The target was the NIL domain-containing protein from Holdemania massiliensis.

Target sequence: MAKMSLCRRGASLPQTRIWIQHQLLQIDDRLRKAEEFSSENAWLVVYAHEFTPATILLETLTVSLRYDGDLLIVQALSASSQNVQLTIRFACDVGNVQALRQALETQGFTFYREEQETH

Starting minibinder sequence: MTKFERRKNRVLRRTHNAYASGGFPSEEDTDEALALLALIVVAVKIGKGMEKELEVLFDKLEKILDQ

Structure prediction before any mutation:
Amino acid sequence: MAKMSLCRRGASLPQTRIWIQHQLLQIDDRLRKAEEFSSENAWLVVYAHEFTPATILLETLTVSLRYDGDLLIVQALSASSQNVQLTIRFACDVGNVQALRQALETQGFTFYREEQETH
Amino acid sequence: MTKFERRKNRVLRRTHNAYASGGFPSEEDTDEALALLALIVVAVKIGKGMEKELEVLFDKLEKILDQ
């Protein structure tokens, strides 16, 4: 499962949401919103590829934003088919997570987590 | 709206609300919940033929949400 978490203090959730949606079209123009939910303090969207005849091979990208005070947290992950309880195998495109991470870093977003290997 | 679509809408709202309030009890729970939600969303769109998989996916996500 590929994932990233970034943050930027003082960033706007609505502006960042619009920017991310634009960037994802540049990164992978086959992505389509499969589902979206938003509120004042959070945004959650599931992207999937527009589809091939091999319906048992799914590629998903989930992007989420939330506020923690004035800190805007951006997380992205691709779903993994390595969960052994599922009978469906899913392919995950780790490149989309990495490309979005790199794009956000150009906008002043930095690594977010509670634990770091190096400080 | 189908039974699975209604159930998907409920877990979507619950997952969003839990995420918006600071995430889940652990990073692992957050990651798993978001991954399960993504798989549920796509499986509901596929529809026919996914019923067994959807029951498993819903049961797993709802267990995380119910804790």
């Amino acid at each position: 499962m590929a994932k990233m978490s970034l943050c930027r203090r003082g960033a706007s959730l609505p502006q960042t949401r619009i920017w991310i949606q634009h960037q994802l079209l540049q990164i992978d123009d086959r992505l389509r919103k499969a589902e979206e939910f938003s509120s004042e303090n959070a945004w959650l969207v599931v992207y999937a590829h527009e589809f091939t005849p091999a319906t048992i091979l799914l590629e998903t990208l989930t992007v989420s934003l939330r506020y923690d005070g004035d800190l805007l947290i951006v997380q992205a992950l691709s779903a993994s088919s390595q969960n052994v309880q599922l009978t469906i195998r899913f392919a995950c495109d780790v490149g989309n997570v990495q490309a979005l991470r790199q794009a956000l870093e150009t906008q002043g977003f930095t690594f977010y987590r509670e634990e770091q290997e190096t400080h | 709206m189908t039974k699975f679509e209604r159930r998907k809408n409920r877990v979507l709202r619950r997952t969003h609300n839990a995420y918006a309030s600071g995430g889940f009890p652990s990073e692992e729970d957050t990651d798993e919940a978001l991954a399960l939600l993504a798989l549920i969303v796509v499986a509901v769109k596929i529809g026919k033929g996914m019923e067994k998989e959807l029951e498993v996916l819903f049961d797993k996500l709802e267990k995380i949400l119910d804790q």

All structures and binding outcomes here are computational predictions, not laboratory measurements.

Replacing the binder's leucine 12 with histidine was predicted to weaken binding. Leu12, in the first helix, lay against the target's Glu35 and Phe37. Histidine kept these neighbours and added Glu36, but its polar ring probably suited the face of Phe37 less well. Binder Lys45 also lost its hydrogen bond to the backbone of target Ala34.

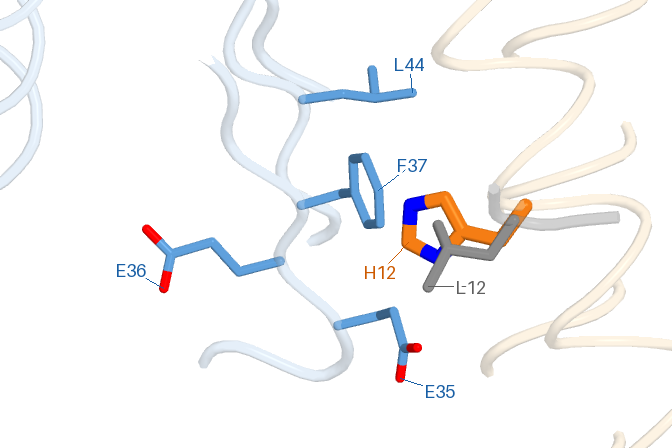
Binder leucine 12 (old side chain, gray) to histidine (new, orange), with target Glu35, Glu36 and Phe37 (blue). Dashes in these pictures mark polar contacts in a single prediction; the text goes by what most predictions agree on, which may be fewer bonds.

Changing glutamate 53 to leucine gave a variant that ranked higher than the start and became the working design. In the third helix, Glu53 had hydrogen-bonded to target Thr87 and touched Ile88, whereas leucine settled against Val84. Binder Val42 gained contact with target Ala48 and Phe51, and Lys45 with Phe51, though some contacts were lost elsewhere. Removing a charge from these largely nonpolar surroundings may have been worth more than the hydrogen bond.

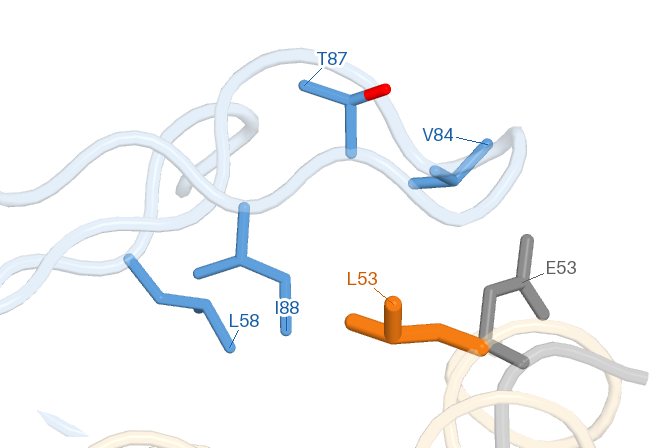
Glutamate 53 to leucine, with target Val84, Thr87 and Ile88.

Threonine 30 to glutamine was predicted to be tolerated, with no real gain, and was not kept. Thr30, in the second helix, had no lasting contact with the target, while the longer glutamine hydrogen-bonded to target Gln75. Binder Val42, Lys45 and Ile46 each gave up a contact, however, which may have offset the new bond.

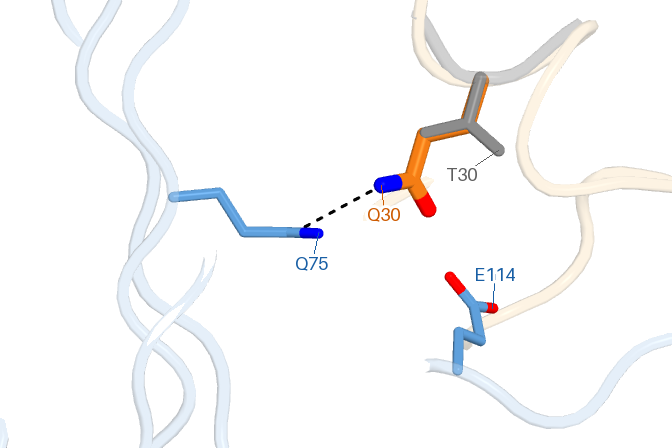
Threonine 30 to glutamine, with target Gln75 and Glu114.

With alanine 35 changed to phenylalanine, the variant scored far below the working design. Ala35, in the second helix, had rested against target Phe90, and the variant could not be placed reliably on the target. The ring may have been too bulky for a space that suited a methyl group.

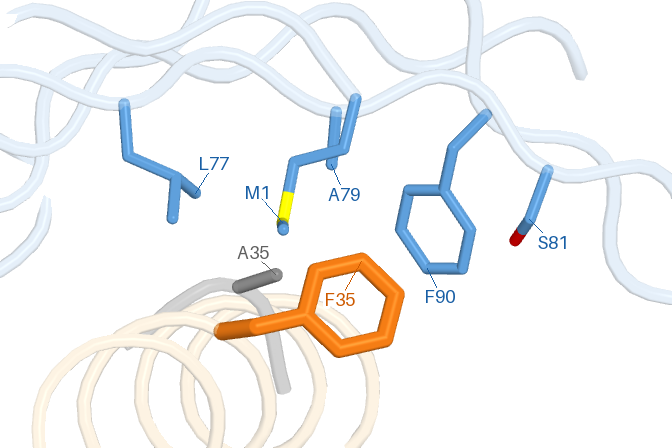
Alanine 35 to phenylalanine, with target Leu77, Ala79 and Phe90.

Histidine 16 to glutamine was predicted to weaken binding greatly. From the first helix, His16 had covered target Phe37, Ser38, Ser39 and Ala42 and hydrogen-bonded to Ser39. Glutamine touched only Phe37, and binder Leu12 and Arg13 lost their hold on that residue. The flat, rigid imidazole seemed to combine surface fit and hydrogen bonding in a way the flexible amide could not.

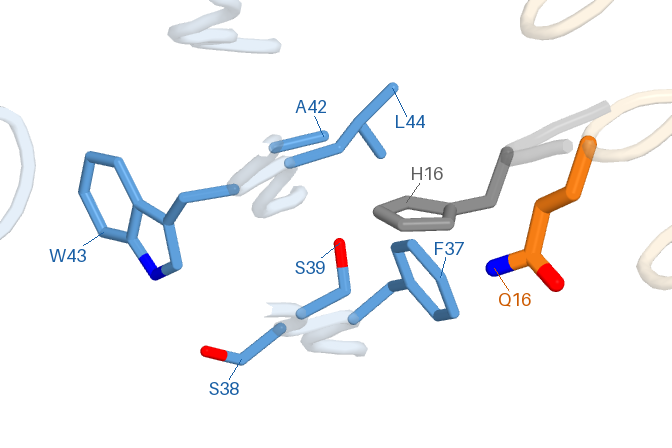
Histidine 16 to glutamine, with target Phe37, Ser38, Ser39 and Ala42.

The variant carrying tyrosine 19 to glutamate ranked much lower. Tyr19, also in the first helix, lay across target Ser64, Arg66 and Gln75 and hydrogen-bonded to Ser64 and Gln75. Glutamate kept a bond to Ser64 and made a backbone hydrogen bond to Arg66, but the ring's packing and the link to Gln75 were gone. A negative charge near an arginine was apparently a poor trade for them.

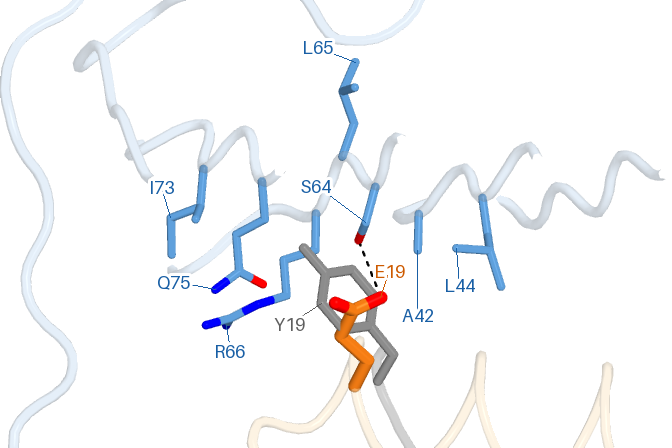
Tyrosine 19 to glutamate, with target Ser64, Arg66 and Gln75.

Valine 41 to isoleucine was predicted to strengthen binding, and it joined Leu53 in the working design. Both side chains reached from the second helix to target Ala34, Glu35 and Val46. Isoleucine keeps valine's branching and adds a carbon, so it probably filled the same site more snugly. Binder Met50 also came into contact with target Leu58.

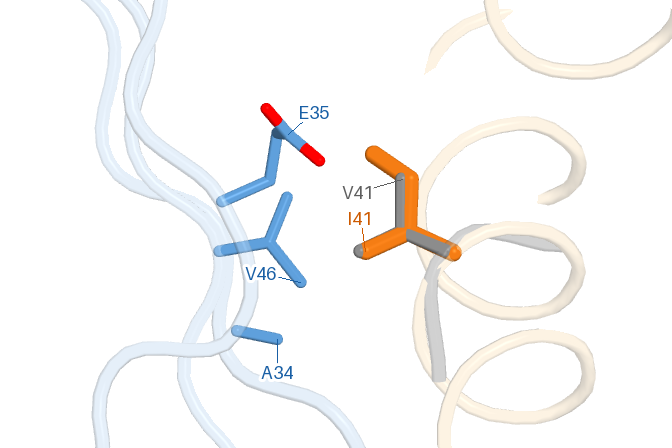
Valine 41 to isoleucine, with target Ala34, Glu35 and Val46.

When tyrosine 19 was replaced with tryptophan, the variant ranked about level with the working design, which kept its tyrosine. Tryptophan still covered target Ser64, Arg66 and Gln75. It also reached Leu65, and a hydrogen bond to that residue's backbone took the place of tyrosine's bonds. Another large aromatic group able to donate a hydrogen bond thus appeared to serve equally well.

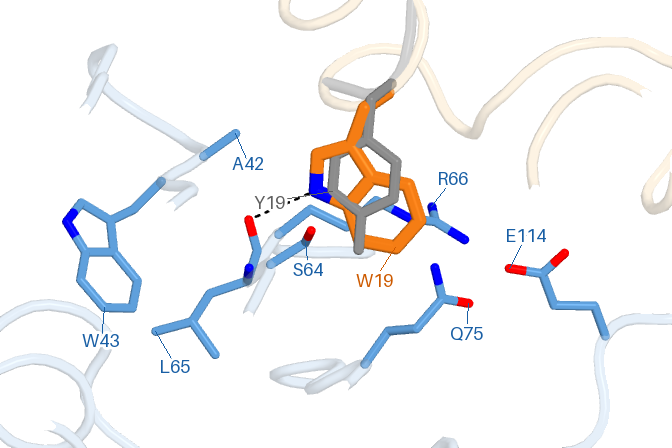
Tyrosine 19 to tryptophan, with target Ser64, Leu65, Arg66 and Gln75.

Leucine 12 to isoleucine was predicted to be highly damaging. Isoleucine met the same target residues, Glu35 and Phe37, so the local contacts did not explain the drop. Its branch lies closer to the backbone, which suits a helix less well and may have shifted the binder. Further away, binder Val42 parted from target Ala48, and Met50 from Leu58.

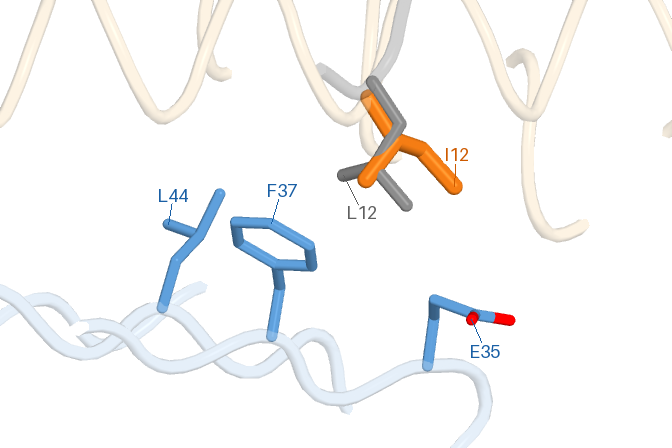
Leucine 12 to isoleucine, with target Glu35 and Phe37.

A variant with isoleucine 46 changed to asparagine scored well below the working design. Near the end of the second helix, Ile46 had nestled among target Phe51, Thr52, Thr55 and Leu58. Asparagine reached only Phe51, from which binder Lys45 drew away. The polar amide probably left this largely hydrophobic patch poorly covered.

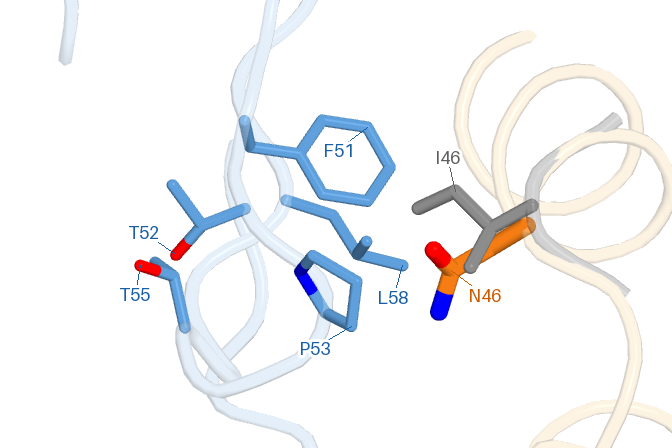
Isoleucine 46 to asparagine, with target Phe51, Thr52, Thr55 and Leu58.

Shortening leucine 37 to valine produced a far lower ranking. Leu37 had only grazed target Leu44, yet the variant had no dependable modelled position on the target. So slight a contact could hardly account for this. Valine may instead have disturbed the binder's second helix or its core.

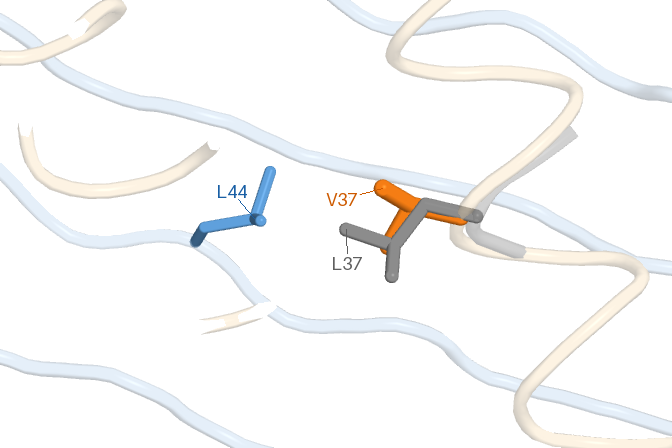
Leucine 37 to valine, with target Leu44.

Tyrosine 19 to phenylalanine was predicted to weaken binding sharply. The ring stayed against target Ser64 and Arg66, but without the hydroxyl it made no hydrogen bonds and no longer touched Gln75. Set beside the glutamate and tryptophan results, this suggested that the site needed a ring and a polar group together.

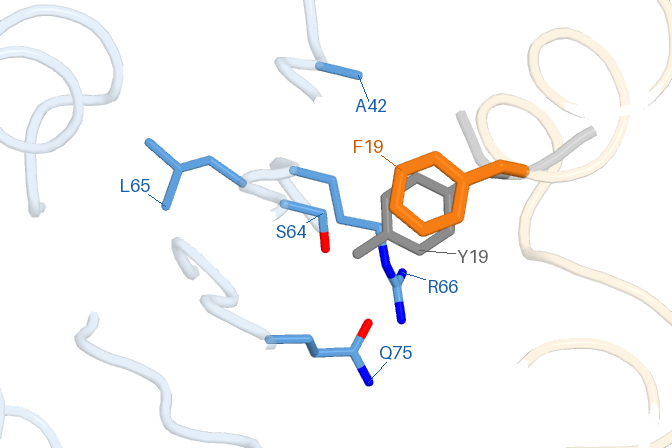
Tyrosine 19 to phenylalanine, with target Ser64, Arg66 and Gln75.

Exchanging leucine 12 for glutamine put the variant far below the working design. Glutamine stayed on target Phe37 but left Glu35. Binder His16 lost its hydrogen bond to Ser39 and its contact with Ala42, although Tyr19 gained a bond to Arg66. Since histidine and isoleucine had also ranked lower, both leucine's shape and its nonpolar character seemed to matter.

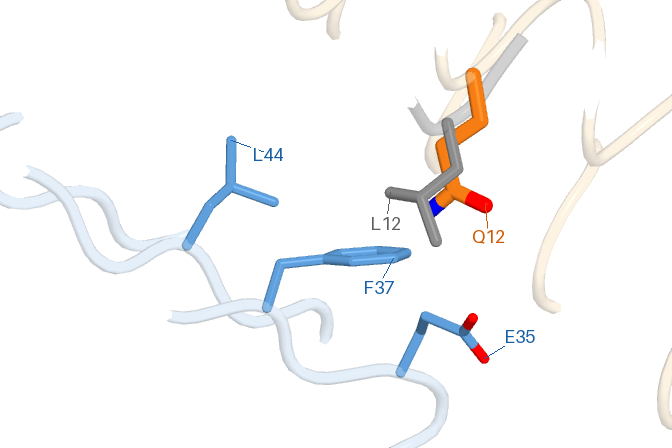
Leucine 12 to glutamine, with target Glu35 and Phe37.

The prediction for alanine 20 to tyrosine was much weaker binding. Ala20, in the first helix, had only brushed target Ser39 and Ala42. Tyrosine reached Ala42, Leu44 and Arg66 and hydrogen-bonded to the backbone of Trp43, but binder His16 lost its contacts with Ser38 and Ser39, hydrogen bond included. The bulky newcomer probably displaced a more valuable neighbour.

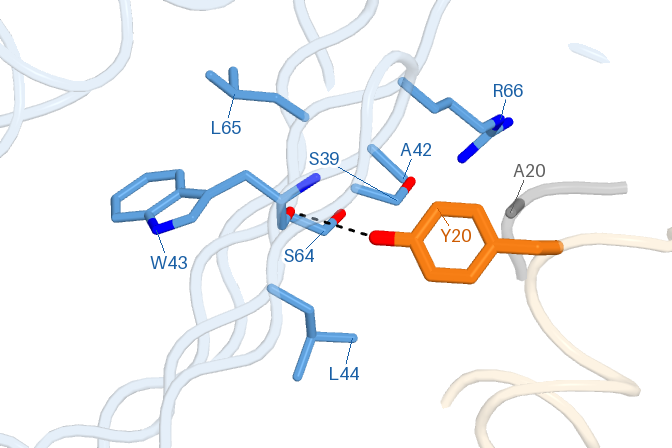
Alanine 20 to tyrosine, with target Ser39, Ala42, Trp43, Leu44 and Arg66.

Valine 56 to glycine ranked far lower than the working design. Neither residue kept a consistent contact with the target, so the interface offered no explanation. Glycine makes a helix more flexible and has no side chain to pack, and it may have loosened the binder's third helix.

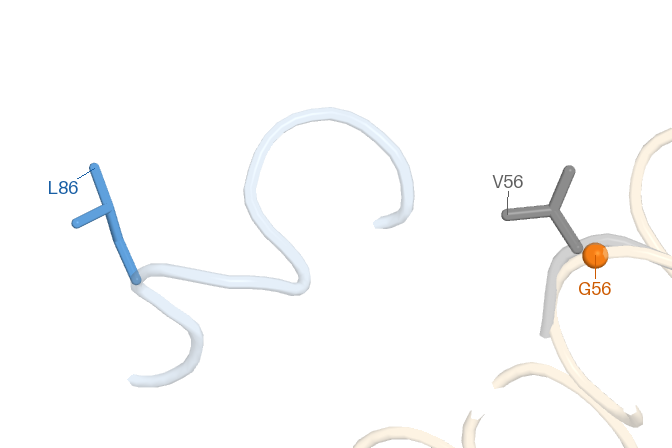
Valine 56 to glycine, with target Leu86.

Replacing leucine 34 with arginine was predicted to be very damaging. Leu34, in the second helix, had made a hydrophobic contact with target Leu77, whereas arginine only skimmed Gln75. Binder His16 also left Ser38 and Ser39, and Tyr19 lost its bond to Ser64. A long, charged side chain probably could not settle on this nonpolar spot and unseated the first helix as well.

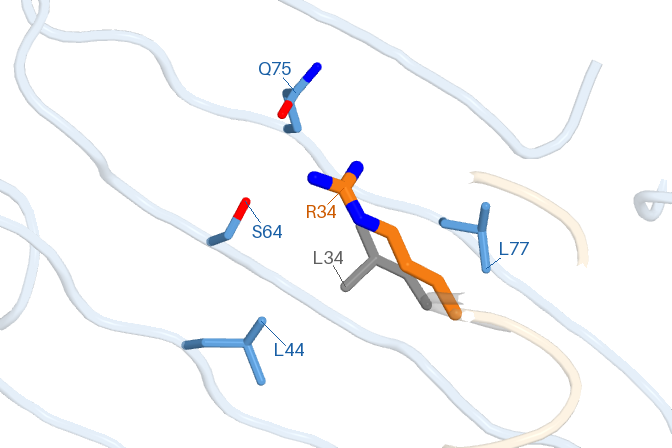
Leucine 34 to arginine, with target Gln75 and Leu77.

The tyrosine 19 to methionine variant scored far below the working design. Methionine made only glancing contact with target Ser64, Arg66 and Gln75 and formed no hydrogen bonds. It offered neither a ring nor a good polar group, consistent with the apparent need for both.

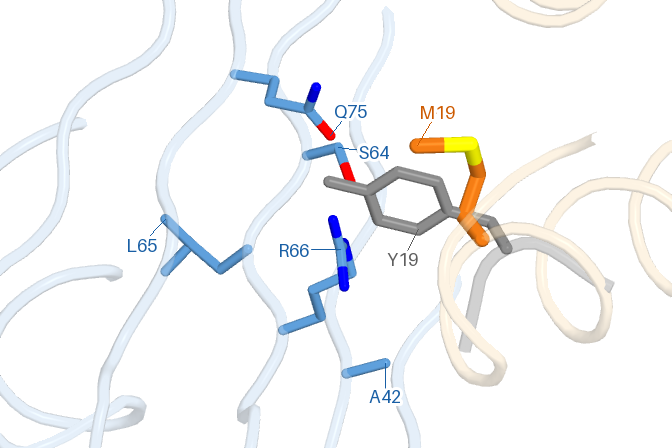
Tyrosine 19 to methionine, with target Ser64, Arg66 and Gln75.

Glycine 49 to tyrosine led to a much lower ranking. Gly49, in the loop between the second and third helices, had hydrogen-bonded through its backbone to target Asn83. With tyrosine, the modelled binding arrangement was too uncertain to interpret. The turn may have needed backbone angles that glycine adopts easily, or lacked room for a ring.

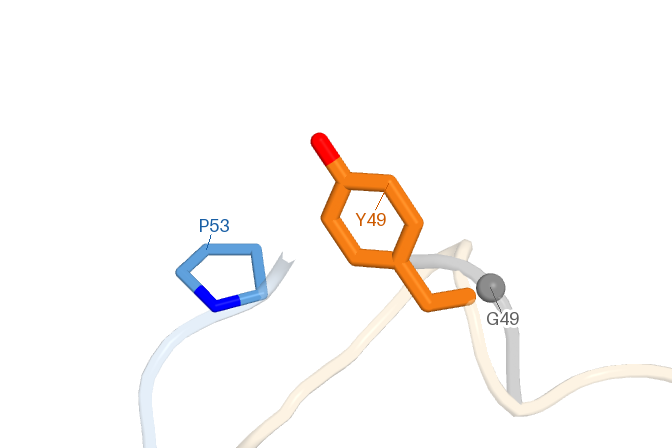
Glycine 49 to tyrosine, with target Pro53.

The best design combined glutamate 53 to leucine with valine 41 to isoleucine. It ranked far higher than the start, and its interface was predicted with confidence. In this model, Leu53 lay against target Leu58 and Leu86.

Final sequence: MTKFERRKNRVLRRTHNAYASGGFPSEEDTDEALALLALIIVAVKIGKGMEKLLEVLFDKLEKILDQ

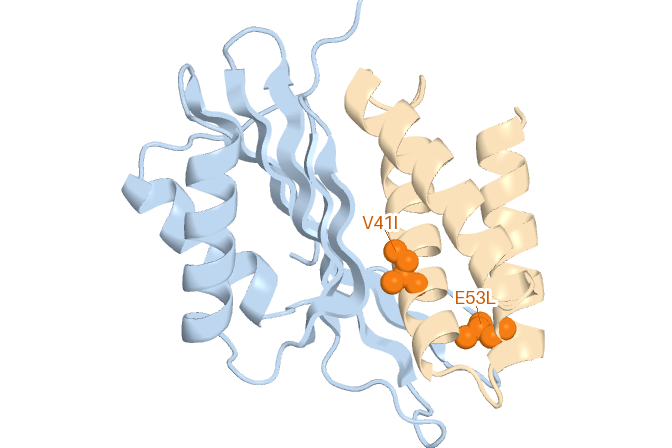
The final complex, with the target pale blue, the binder pale orange and the side chains that differ from the start as orange spheres.

Against this target, the predictions favored closely fitted nonpolar side chains along the binder's second and third helices: Leu34 on target Leu77, Ile41 by Ala34 and Val46, Ile46 by Phe51 and Leu58, and leucine over glutamate at position 53. On the first helix, they favored Leu12 against target Phe37, His16 bonded to Ser39, and a hydrogen-bonding aromatic, tyrosine or tryptophan, at position 19 by Ser64, Arg66 and Gln75. Salt bridges from binder Lys8 to target Glu35, and from Glu27 and Asp31 to target Lys3, were present in the starting and final models but went untested.

The predictions argued against bulky rings at binder Ala20, Ala35 and Gly49, and against polar or charged groups at positions 12, 34 and 46. They also favored keeping Leu37 and Val56, which may support the binder's own fold. Added contacts were not enough in themselves, especially when an established anchor such as His16 lost its hold.